Reshaping a minibinder against celC

The starting design is a helical minibinder of 68 residues, modelled with its first and third helices lying against cellobiose phosphotransferase system celC from Candidatus Accumulibacter.

Target sequence: MPDASSKVKTSLVAAGKRLAICADDFGMSAGINAGILELARLGRLSAVSCLVQGPALSEQVSLLALLPVDIGLHLNFTEAFVRGQFCFSLPRLISACYLKQLPKSLITATIDSQLDGFETRFGRPPDFIDGHQHVHQLPLIREQLLECIAQRYPTRSLWLRSTQTARHLTVDRGKRLKARIIACLGARTMRRLADAQGLPMNRHLLGVYGFSASPEEYRRMLMSWFVDAADGDLLMCHPASAIEAGDPIGQQRIRELSVFADSRFPYWIEQHRLTISRLSRAA

Starting binder sequence: DDDDDLDEMFDPFEDFLDNFGGEPDKNILKNLEYFKKHGNPEAFPKFLEDFFDLFDDDDFFDFRRRRR

Backbone model:
Amino acid sequence: MPDASSKVKTSLVAAGKRLAICADDFGMSAGINAGILELARLGRLSAVSCLVQGPALSEQVSLLALLPVDIGLHLNFTEAFVRGQFCFSLPRLISACYLKQLPKSLITATIDSQLDGFETRFGRPPDFIDGHQHVHQLPLIREQLLECIAQRYPTRSLWLRSTQTARHLTVDRGKRLKARIIACLGARTMRRLADAQGLPMNRHLLGVYGFSASPEEYRRMLMSWFVDAADGDLLMCHPASAIEAGDPIGQQRIRELSVFADSRFPYWIEQHRLTISRLSRAA
Amino acid sequence: DDDDDLDEMFDPFEDFLDNFGGEPDKNILKNLEYFKKHGNPEAFPKFLEDFFDLFDDDDFFDFRRRRR
Repeated sequence: MPDASSKVKTSLVAAGKRLAICADDFGMSAGINAGILELARLGRLSAVSCLVQGPALSEQVSLLALLPVDIGLHLNFTEAFVRGQFCFSLPRLISACYLKQLPKSLITATIDSQLDGFETRFGRPPDFIDGHQHVHQLPLIREQLLECIAQRYPTRSLWLRSTQTARHLTVDRGKRLKARIIACLGARTMRRLADAQGLPMNRHLLGVYGFSASPEEYRRMLMSWFVDAADGDLLMCHPASAIEAGDPIGQQRIRELSVFADSRFPYWIEQHRLTISRLSRAA
Repeated sequence: DDDDDLDEMFDPFEDFLDNFGGEPDKNILKNLEYFKKHGNPEAFPKFLEDFFDLFDDDDFFDFRRRRR
């Protein structure tokens, strides 16, 4: 059945708010892949961000490509998936970017290899680009990313993740502070540069928390994000159906999956007058 | 541009430390102030390492995400 909500709600201008929902880290493990595929099949996601260097990517790319979601590059500078790959810890990367101590050729090679990998695996450019741990917005990286996009895709529109955050979220102060920290690390400049290049972005980012919550606590945070959501917002999530050894948020991924897979989830979306929508289809 | 203003960039970090439920290590604050006053390249990464160690469950800030 075609997505009746996109046909009907587009014609009813005042009907509701369009929310993109993105699951991150596809390709990192089989459990993450399986959880993301489950939620995409249930219609709970509109975007999936992929680690193209991840050890589990090649196994299930064809399955993901059949689903009605935006498929993006989750740009990686901080996970050591490939032997000899450039990789920094996040504090070292942030420091090097802000102190202008990261060579341009290294940044360009890292971005190009991941875009090449994406195109090889999916047979097309990404629908969007973001960054693992939001590194795509950092100084030096953001400028080279935008230059690579202009060179590779001069006539193709893709969207970029904004980490900008609303001033008055209903989640507790600690979560609001975490969102502000993420945004202060480059969100405003990233938006300015993307706008200058005609690249769309989500309005605000939702879904920032400490990755430690019971399923019921997570459900309550999710309802708070649904209340706060505005048209064009992006909610990120990190589901999985199995815990990978050494994954520091592995248990929390299981809890997120359980909430997103709840049979009441479509009711929660409708109750908050939301429509799950793909940002690539925002016309 | 305003995004690269180091004083304004650090406001959320200082706000977090001011509202942290425990007492943060004084070296965190010293490294931040030393970097802000002198631009010492070693103080900034050290501050970030210590700050991010305060985050227990942090996909965004997880430095120990790798195995071993």

The binder covers two main patches. At one, its L6, M9, F35, F44, P45, L48, E49 and F52 meet target P91, I94, S95, Y98 and L99. At the other, its P12, F13, F16, F51 and F55 gather around target K178, I181, C184 and L185, while its D15 forms a salt bridge with target R180.

All structures and outcomes here are computed predictions, not measurements. Each variant makes one replacement in the baseline, the best binder design so far.

Compare the variant carrying F to L at position 60 with the baseline: which is predicted to bind more tightly?

Result: Neither; they look equivalent, and F60 stays. This fourth-helix phenylalanine has no steady target contact, and leucine only grazes target K178 as the pose shifts. Neither side chain seems to contribute much directly.

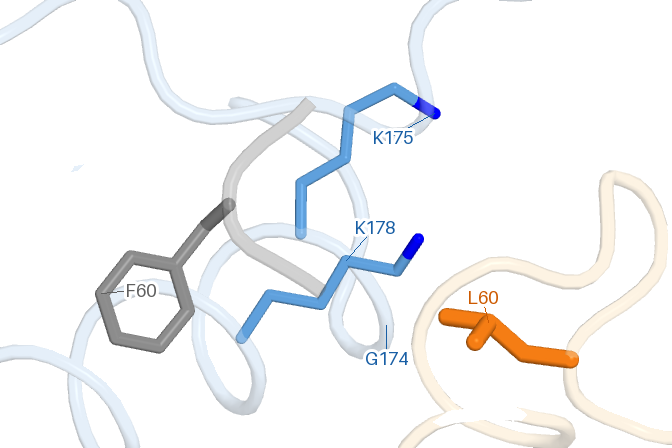
F to L at position 60 near target G174, K175 and K178, with the old binder laid onto the new pose, the old side chain gray, the new one orange and target residues blue. Each close-up shows one of several predicted models, with close polar atoms joined by dashes; the discussion ignores those that don't recur across predictions.

Does Y in place of F at position 13 make a better or a worse binder?

Result: A worse one, by prediction. In the first helix, F13 nestles against target I181, C184 and L185, whereas the tyrosine variant cannot be placed with confidence. This nonpolar patch probably offers the added hydroxyl no hydrogen bond to repay the cost of leaving water.

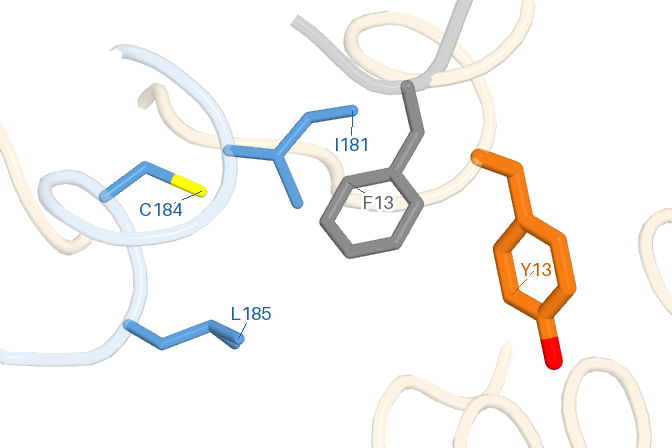
F to Y at position 13, overlaid on the baseline pose beside target I181, C184 and L185.

Is F to Y at position 44 harmful or helpful to the modelled complex?

Result: Harmful. F44, in the third helix, rests against target S95 and L99, and with tyrosine the pose becomes uncertain. The ring is preserved, so the extra length or polarity of the hydroxyl is the likely difficulty.

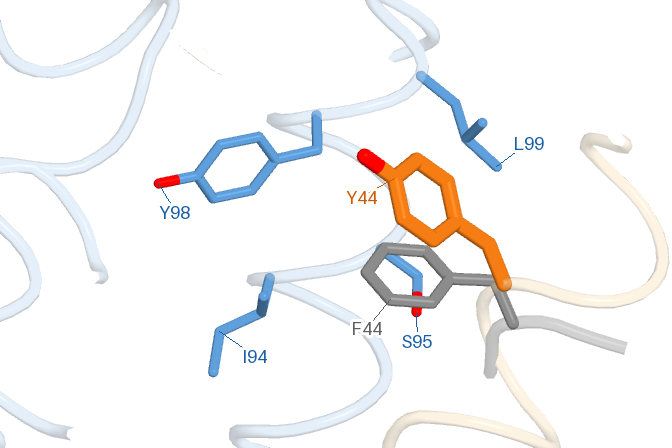
F to Y at position 44, with target I94, S95, Y98 and L99.

Would F to Y at position 55 leave the design binding better or worse than the baseline?

Result: Far worse, the prediction says. The third helix's F55 lies against target K178 and I181, and no reliable pose emerges once it is replaced. Lysine has a hydrocarbon stem beneath its charged tip, which together with isoleucine may make a surface better suited to a plain ring.

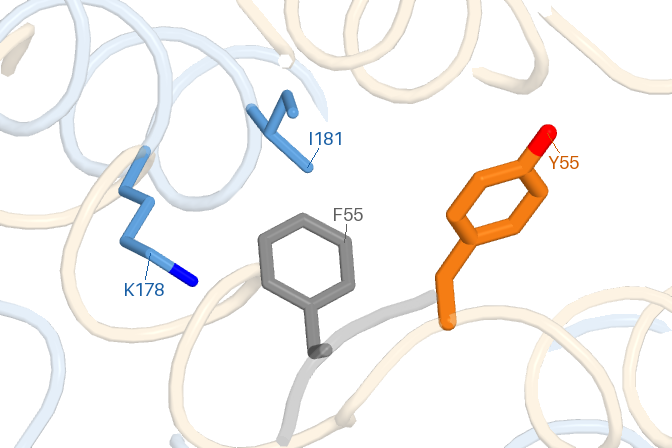
F to Y at position 55, overlaid on the baseline pose beside target K178 and I181.

Which is expected to hold the target more tightly, the baseline or the variant with R to K at position 65?

Result: The baseline, by a wide margin. R65, in the fourth helix, makes no steady target contact, and lysine keeps its positive charge, yet the variant has no dependable placement. The contacts do not explain this loss.

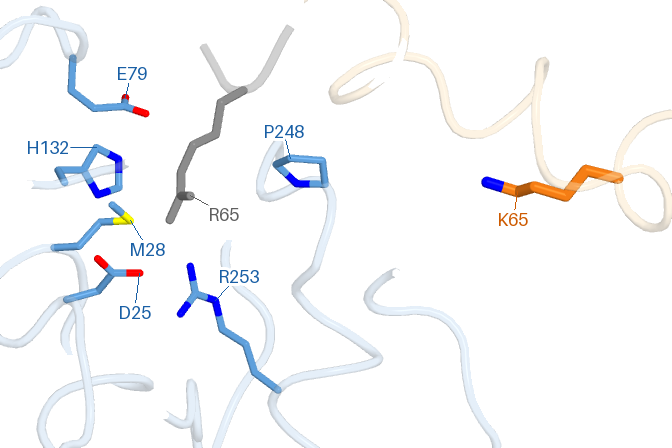
R to K at position 65, overlaid on the baseline pose with target D25, M28, E79, H132, P248 and R253.

Can you judge whether E to L at position 49 gives a better or a worse binder?

Result: A worse binder is predicted. E49 touches target P91 from the third helix, while the leucine variant's position on the target is unclear. Leucine might seem a natural partner for proline, but glutamate may serve better by making contact through its stem while its charge stays in water.

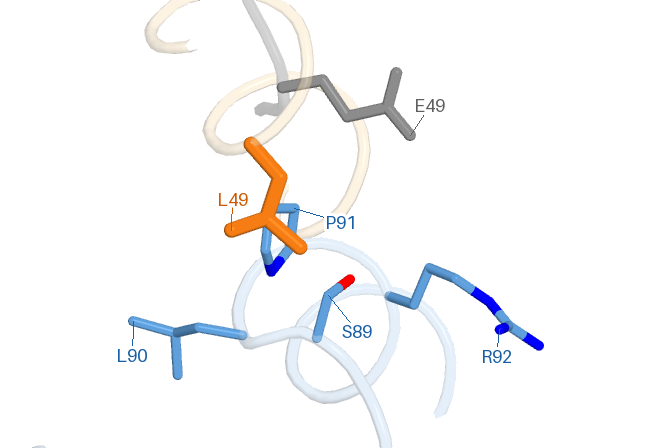
E to L at position 49, overlaid on the baseline pose beside target S89, L90, P91 and R92.

Does D to E at position 5 harm or help the computed complex?

Result: It helps, and this variant becomes the baseline. D5, in the first helix, has no steady partner. E5 leans on target Y98, forms a salt bridge with target R142 and hydrogen bonds to target T189. One extra methylene apparently brings the same charge within reach of these groups. The pose also shifts, and binder D2 gains a salt bridge with target K100.

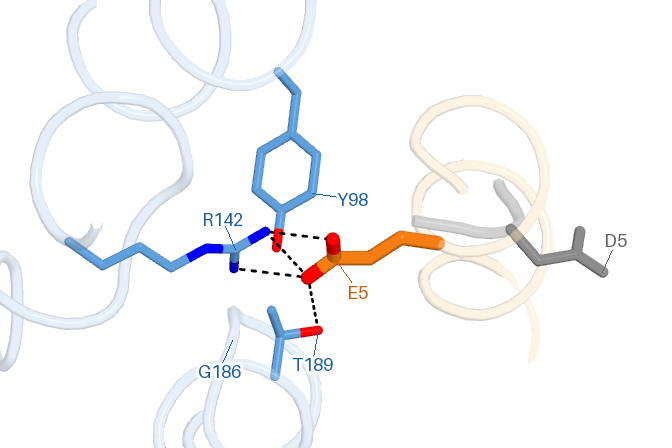
D to E at position 5, with target Y98, R142, G186 and T189.

Would the variant with D to L at position 58 bind better or worse than this baseline?

Result: Its predicted binding is far worse. D58, in the fourth helix, sits against G210 in a target loop, and with leucine the binder has no convincing pose. Glycine presents mostly backbone, whose polar groups may favor a small polar neighbor over a branched hydrocarbon.

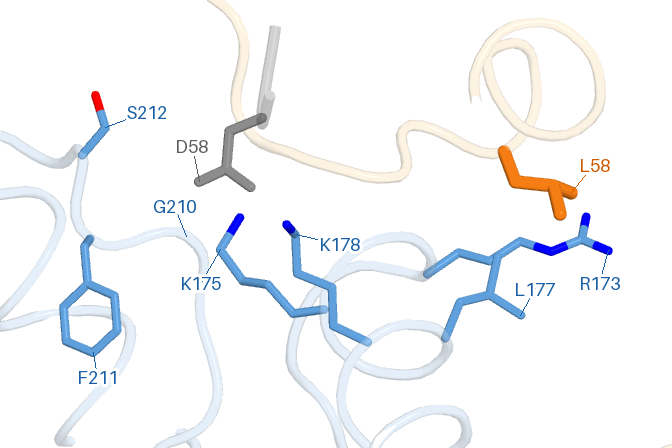
D to L at position 58, overlaid on the baseline pose with target residues including K178, G210, F211 and S212.

Set D to Y at position 15 beside the baseline: which should bind more tightly?

Result: The baseline is predicted to, by far. The first helix's D15 pairs with the positive charge of target R180, and the tyrosine variant cannot be positioned reliably. A bulky neutral ring cannot keep that salt bridge, which plausibly accounts for the loss.

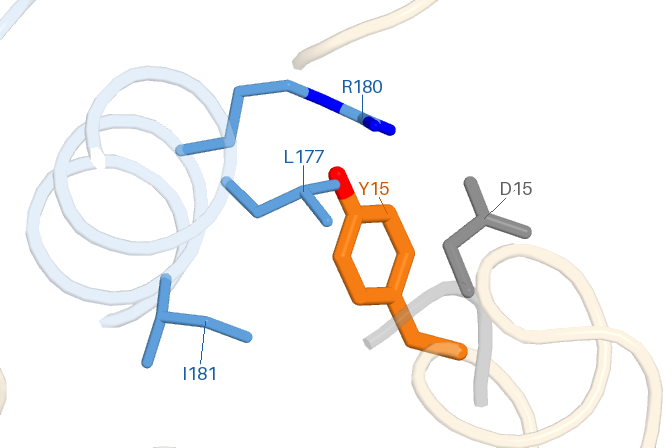
D to Y at position 15, overlaid on the baseline pose beside target L177, R180 and I181.

Would you expect P to E at position 12 to make a better or a worse binder?

Result: A much worse one, as modelled. P12, in the first helix, fits against target C184; with glutamate, the arrangement is in doubt. A longer, charged side chain is probably hard to accommodate on this largely nonpolar surface.

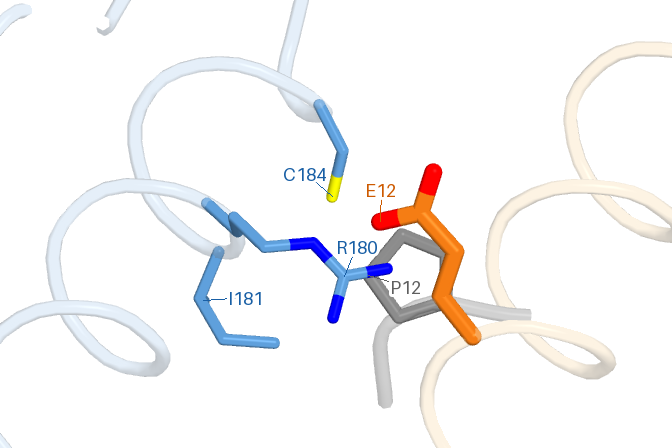
P to E at position 12, overlaid on the baseline pose beside target R180, I181 and C184.

Is D to E at position 2 harmful or helpful to the predicted complex?

Result: Neither; it is roughly neutral, and D2 stays. Both acids form a salt bridge from the start of the first helix to target K100, so the extra length seems to add little. E2 also comes near the like charge of target E143, and binder F55 loses a backbone hydrogen bond to target K178, with no clear net cost.

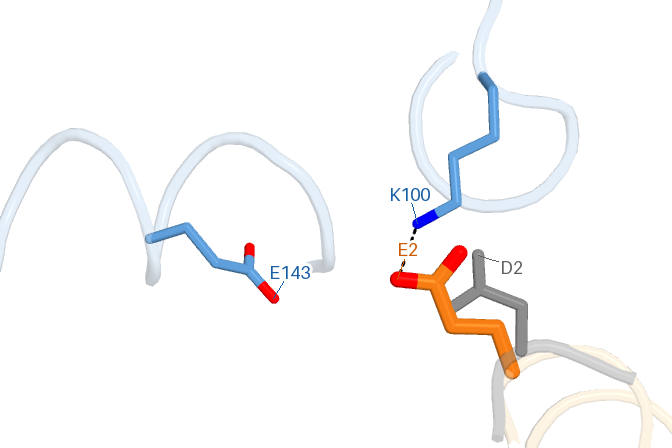
D to E at position 2, with target K100 and E143.

With F to D at position 13, would the design bind better or worse than the baseline?

Result: Far worse, according to the computation. The ring that covers target I181, C184 and L185 gives way to a short acid, and no trustworthy pose remains. Taken with the tyrosine variant, this suggests that the site tolerates added polarity poorly, and a small charged group less still.

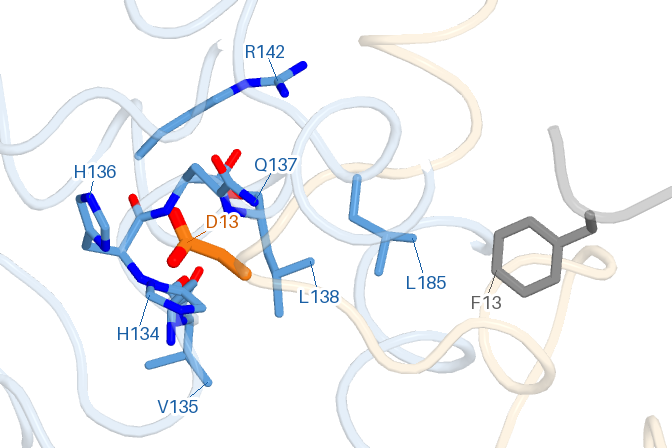
F to D at position 13, overlaid on the baseline pose with target H134 through L138, R142 and L185.

Compare P to L at position 45 with the baseline: which has the tighter predicted binding?

Result: The variant, which becomes the baseline and retains E5. P45 touches only target S95, whereas L45 spans target P91, R92 and S95. Leucine likely covers this surface more fully, and may also suit the binder's third helix. Elsewhere, binder N19 meets target R173 and binder P41 meets target L99, although binder F55 loses its backbone hydrogen bond to target K178 and its contact with target I181.

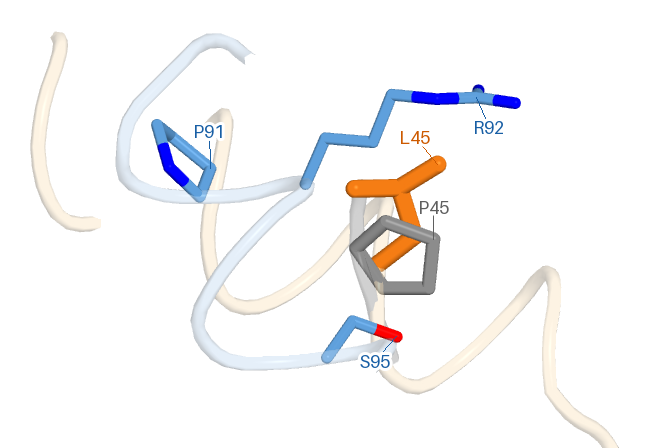
P to L at position 45, with target P91, R92 and S95.

How would you assess D to N at position 58: a better or a worse binder?

Result: A better one by prediction, so N58 joins E5 and L45 in the baseline. Just before this replacement, D58 lies against target P248. In a shifted pose, N58 hydrogen bonds to the backbone of target G210 and touches target S212. Binder F55 recovers both lost interactions and adds target I182, while binder P12 loses contact with target I181. An amide side chain can donate a hydrogen bond, unlike aspartate or leucine, which may be why it suits this loop.

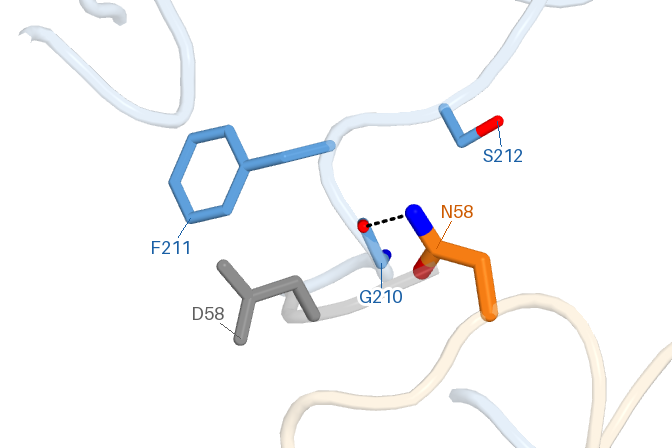
D to N at position 58, with the old binder laid onto the new pose beside target G210, F211 and S212.

Is F to N at position 44 a harm or a help to the modelled complex?

Result: A large harm. The ring lying against target S95 and L99 is gone, and the binder's placement becomes unreliable. Since tyrosine also fares worse here, the position appears to need both bulk and a nonpolar surface, and asparagine supplies neither.

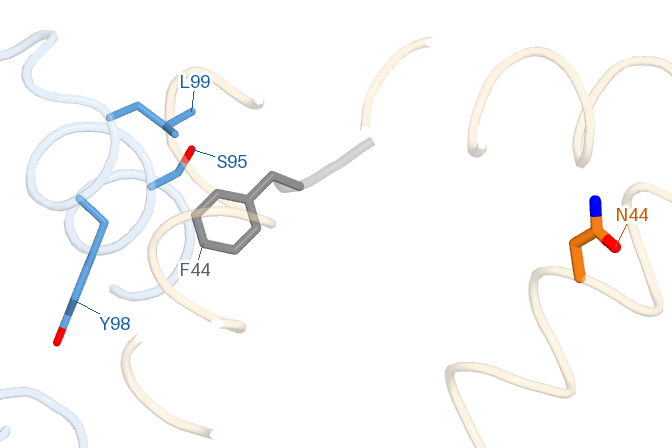
F to N at position 44, overlaid on the baseline pose beside target S95, Y98 and L99.

Would the variant with L to M at position 6 bind better or worse than the baseline?

Result: Neither; predicted binding is about the same, and L6 stays. Both side chains reach target Y98 from the first helix, and their similar size and greasiness seem to let either do the job. Binder M9 gains contact with target C184, while binder N58 loses touch with target S212.

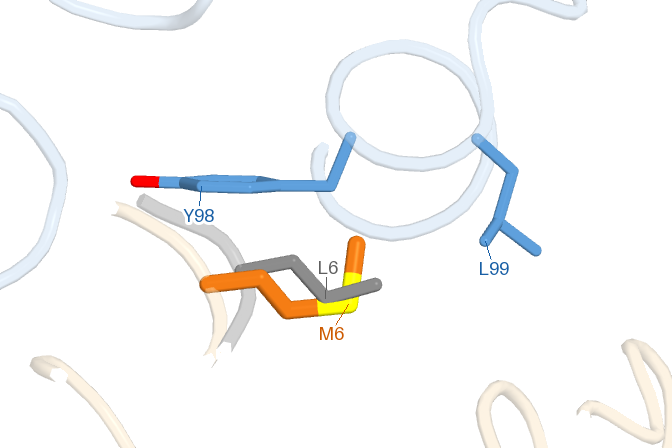
L to M at position 6, with target Y98 and L99.

Between the baseline and the variant with P to K at position 41, which is computed to bind more tightly?

Result: The baseline, by a long way. Lysine still touches target L99, as this third-helix proline does, but the pose shifts. Binder F13 parts from target L185, and binder L45 from target P91 and R92. In exchange, binder D2 meets target P139, binder E5 hydrogen bonds to target Y98, and binder F60 reaches target I182. Proline's rigidity may help hold the helix where the central packing fits best.

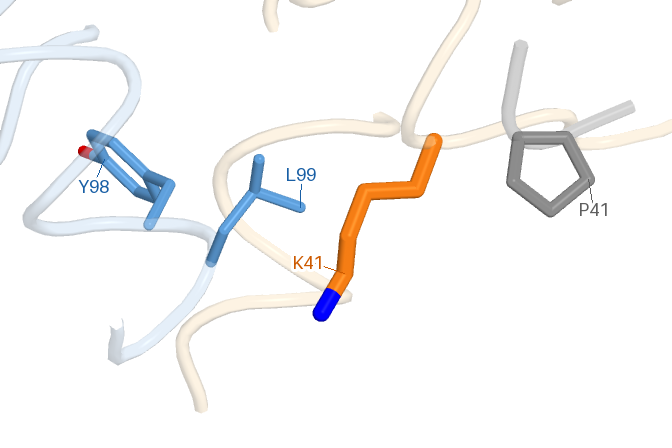
P to K at position 41, with the old binder laid onto the new pose beside target Y98 and L99.

The best design overall carries D to E at position 5, P to L at position 45 and D to N at position 58. Its interface is modelled with confidence, and its predicted binding is far better than that of the starting design.

Final binder sequence: DDDDELDEMFDPFEDFLDNFGGEPDKNILKNLEYFKKHGNPEAFLKFLEDFFDLFDDNDFFDFRRRRR

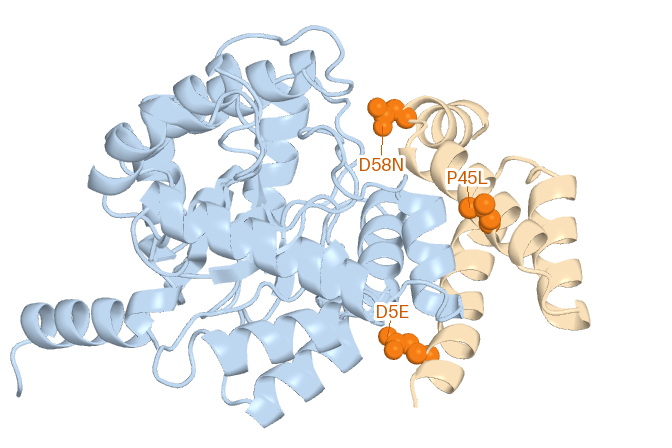
The whole final complex, with the target pale blue, the binder pale orange and the side chains that differ from the start as orange spheres.

Against this target, the predictions favor a nonpolar center with well-matched polar groups around it. Binder F13, F16, F51 and F55 surround target I181, while binder F44, L45, L48 and F52 cover the stretch from target L90 to L99. Phenylalanine is preferred over every alternative tried at binder positions 13, 44 and 55, leucine over proline at 45, and proline over the charged residues tried at 12 and 41. Position 6 accepts leucine or methionine.

Around that center, the predictions favor a glutamate at binder position 5 to reach target R142 and T189, aspartate at 15 for target R180, either acid at 2 for target K100, and asparagine at 58 for the backbone of target G210. They argue against adding hydroxyls or other polar groups to the central ring positions, against leucine at 49 or 58, and against assuming that a residue without steady contacts, such as binder R65, is free to change.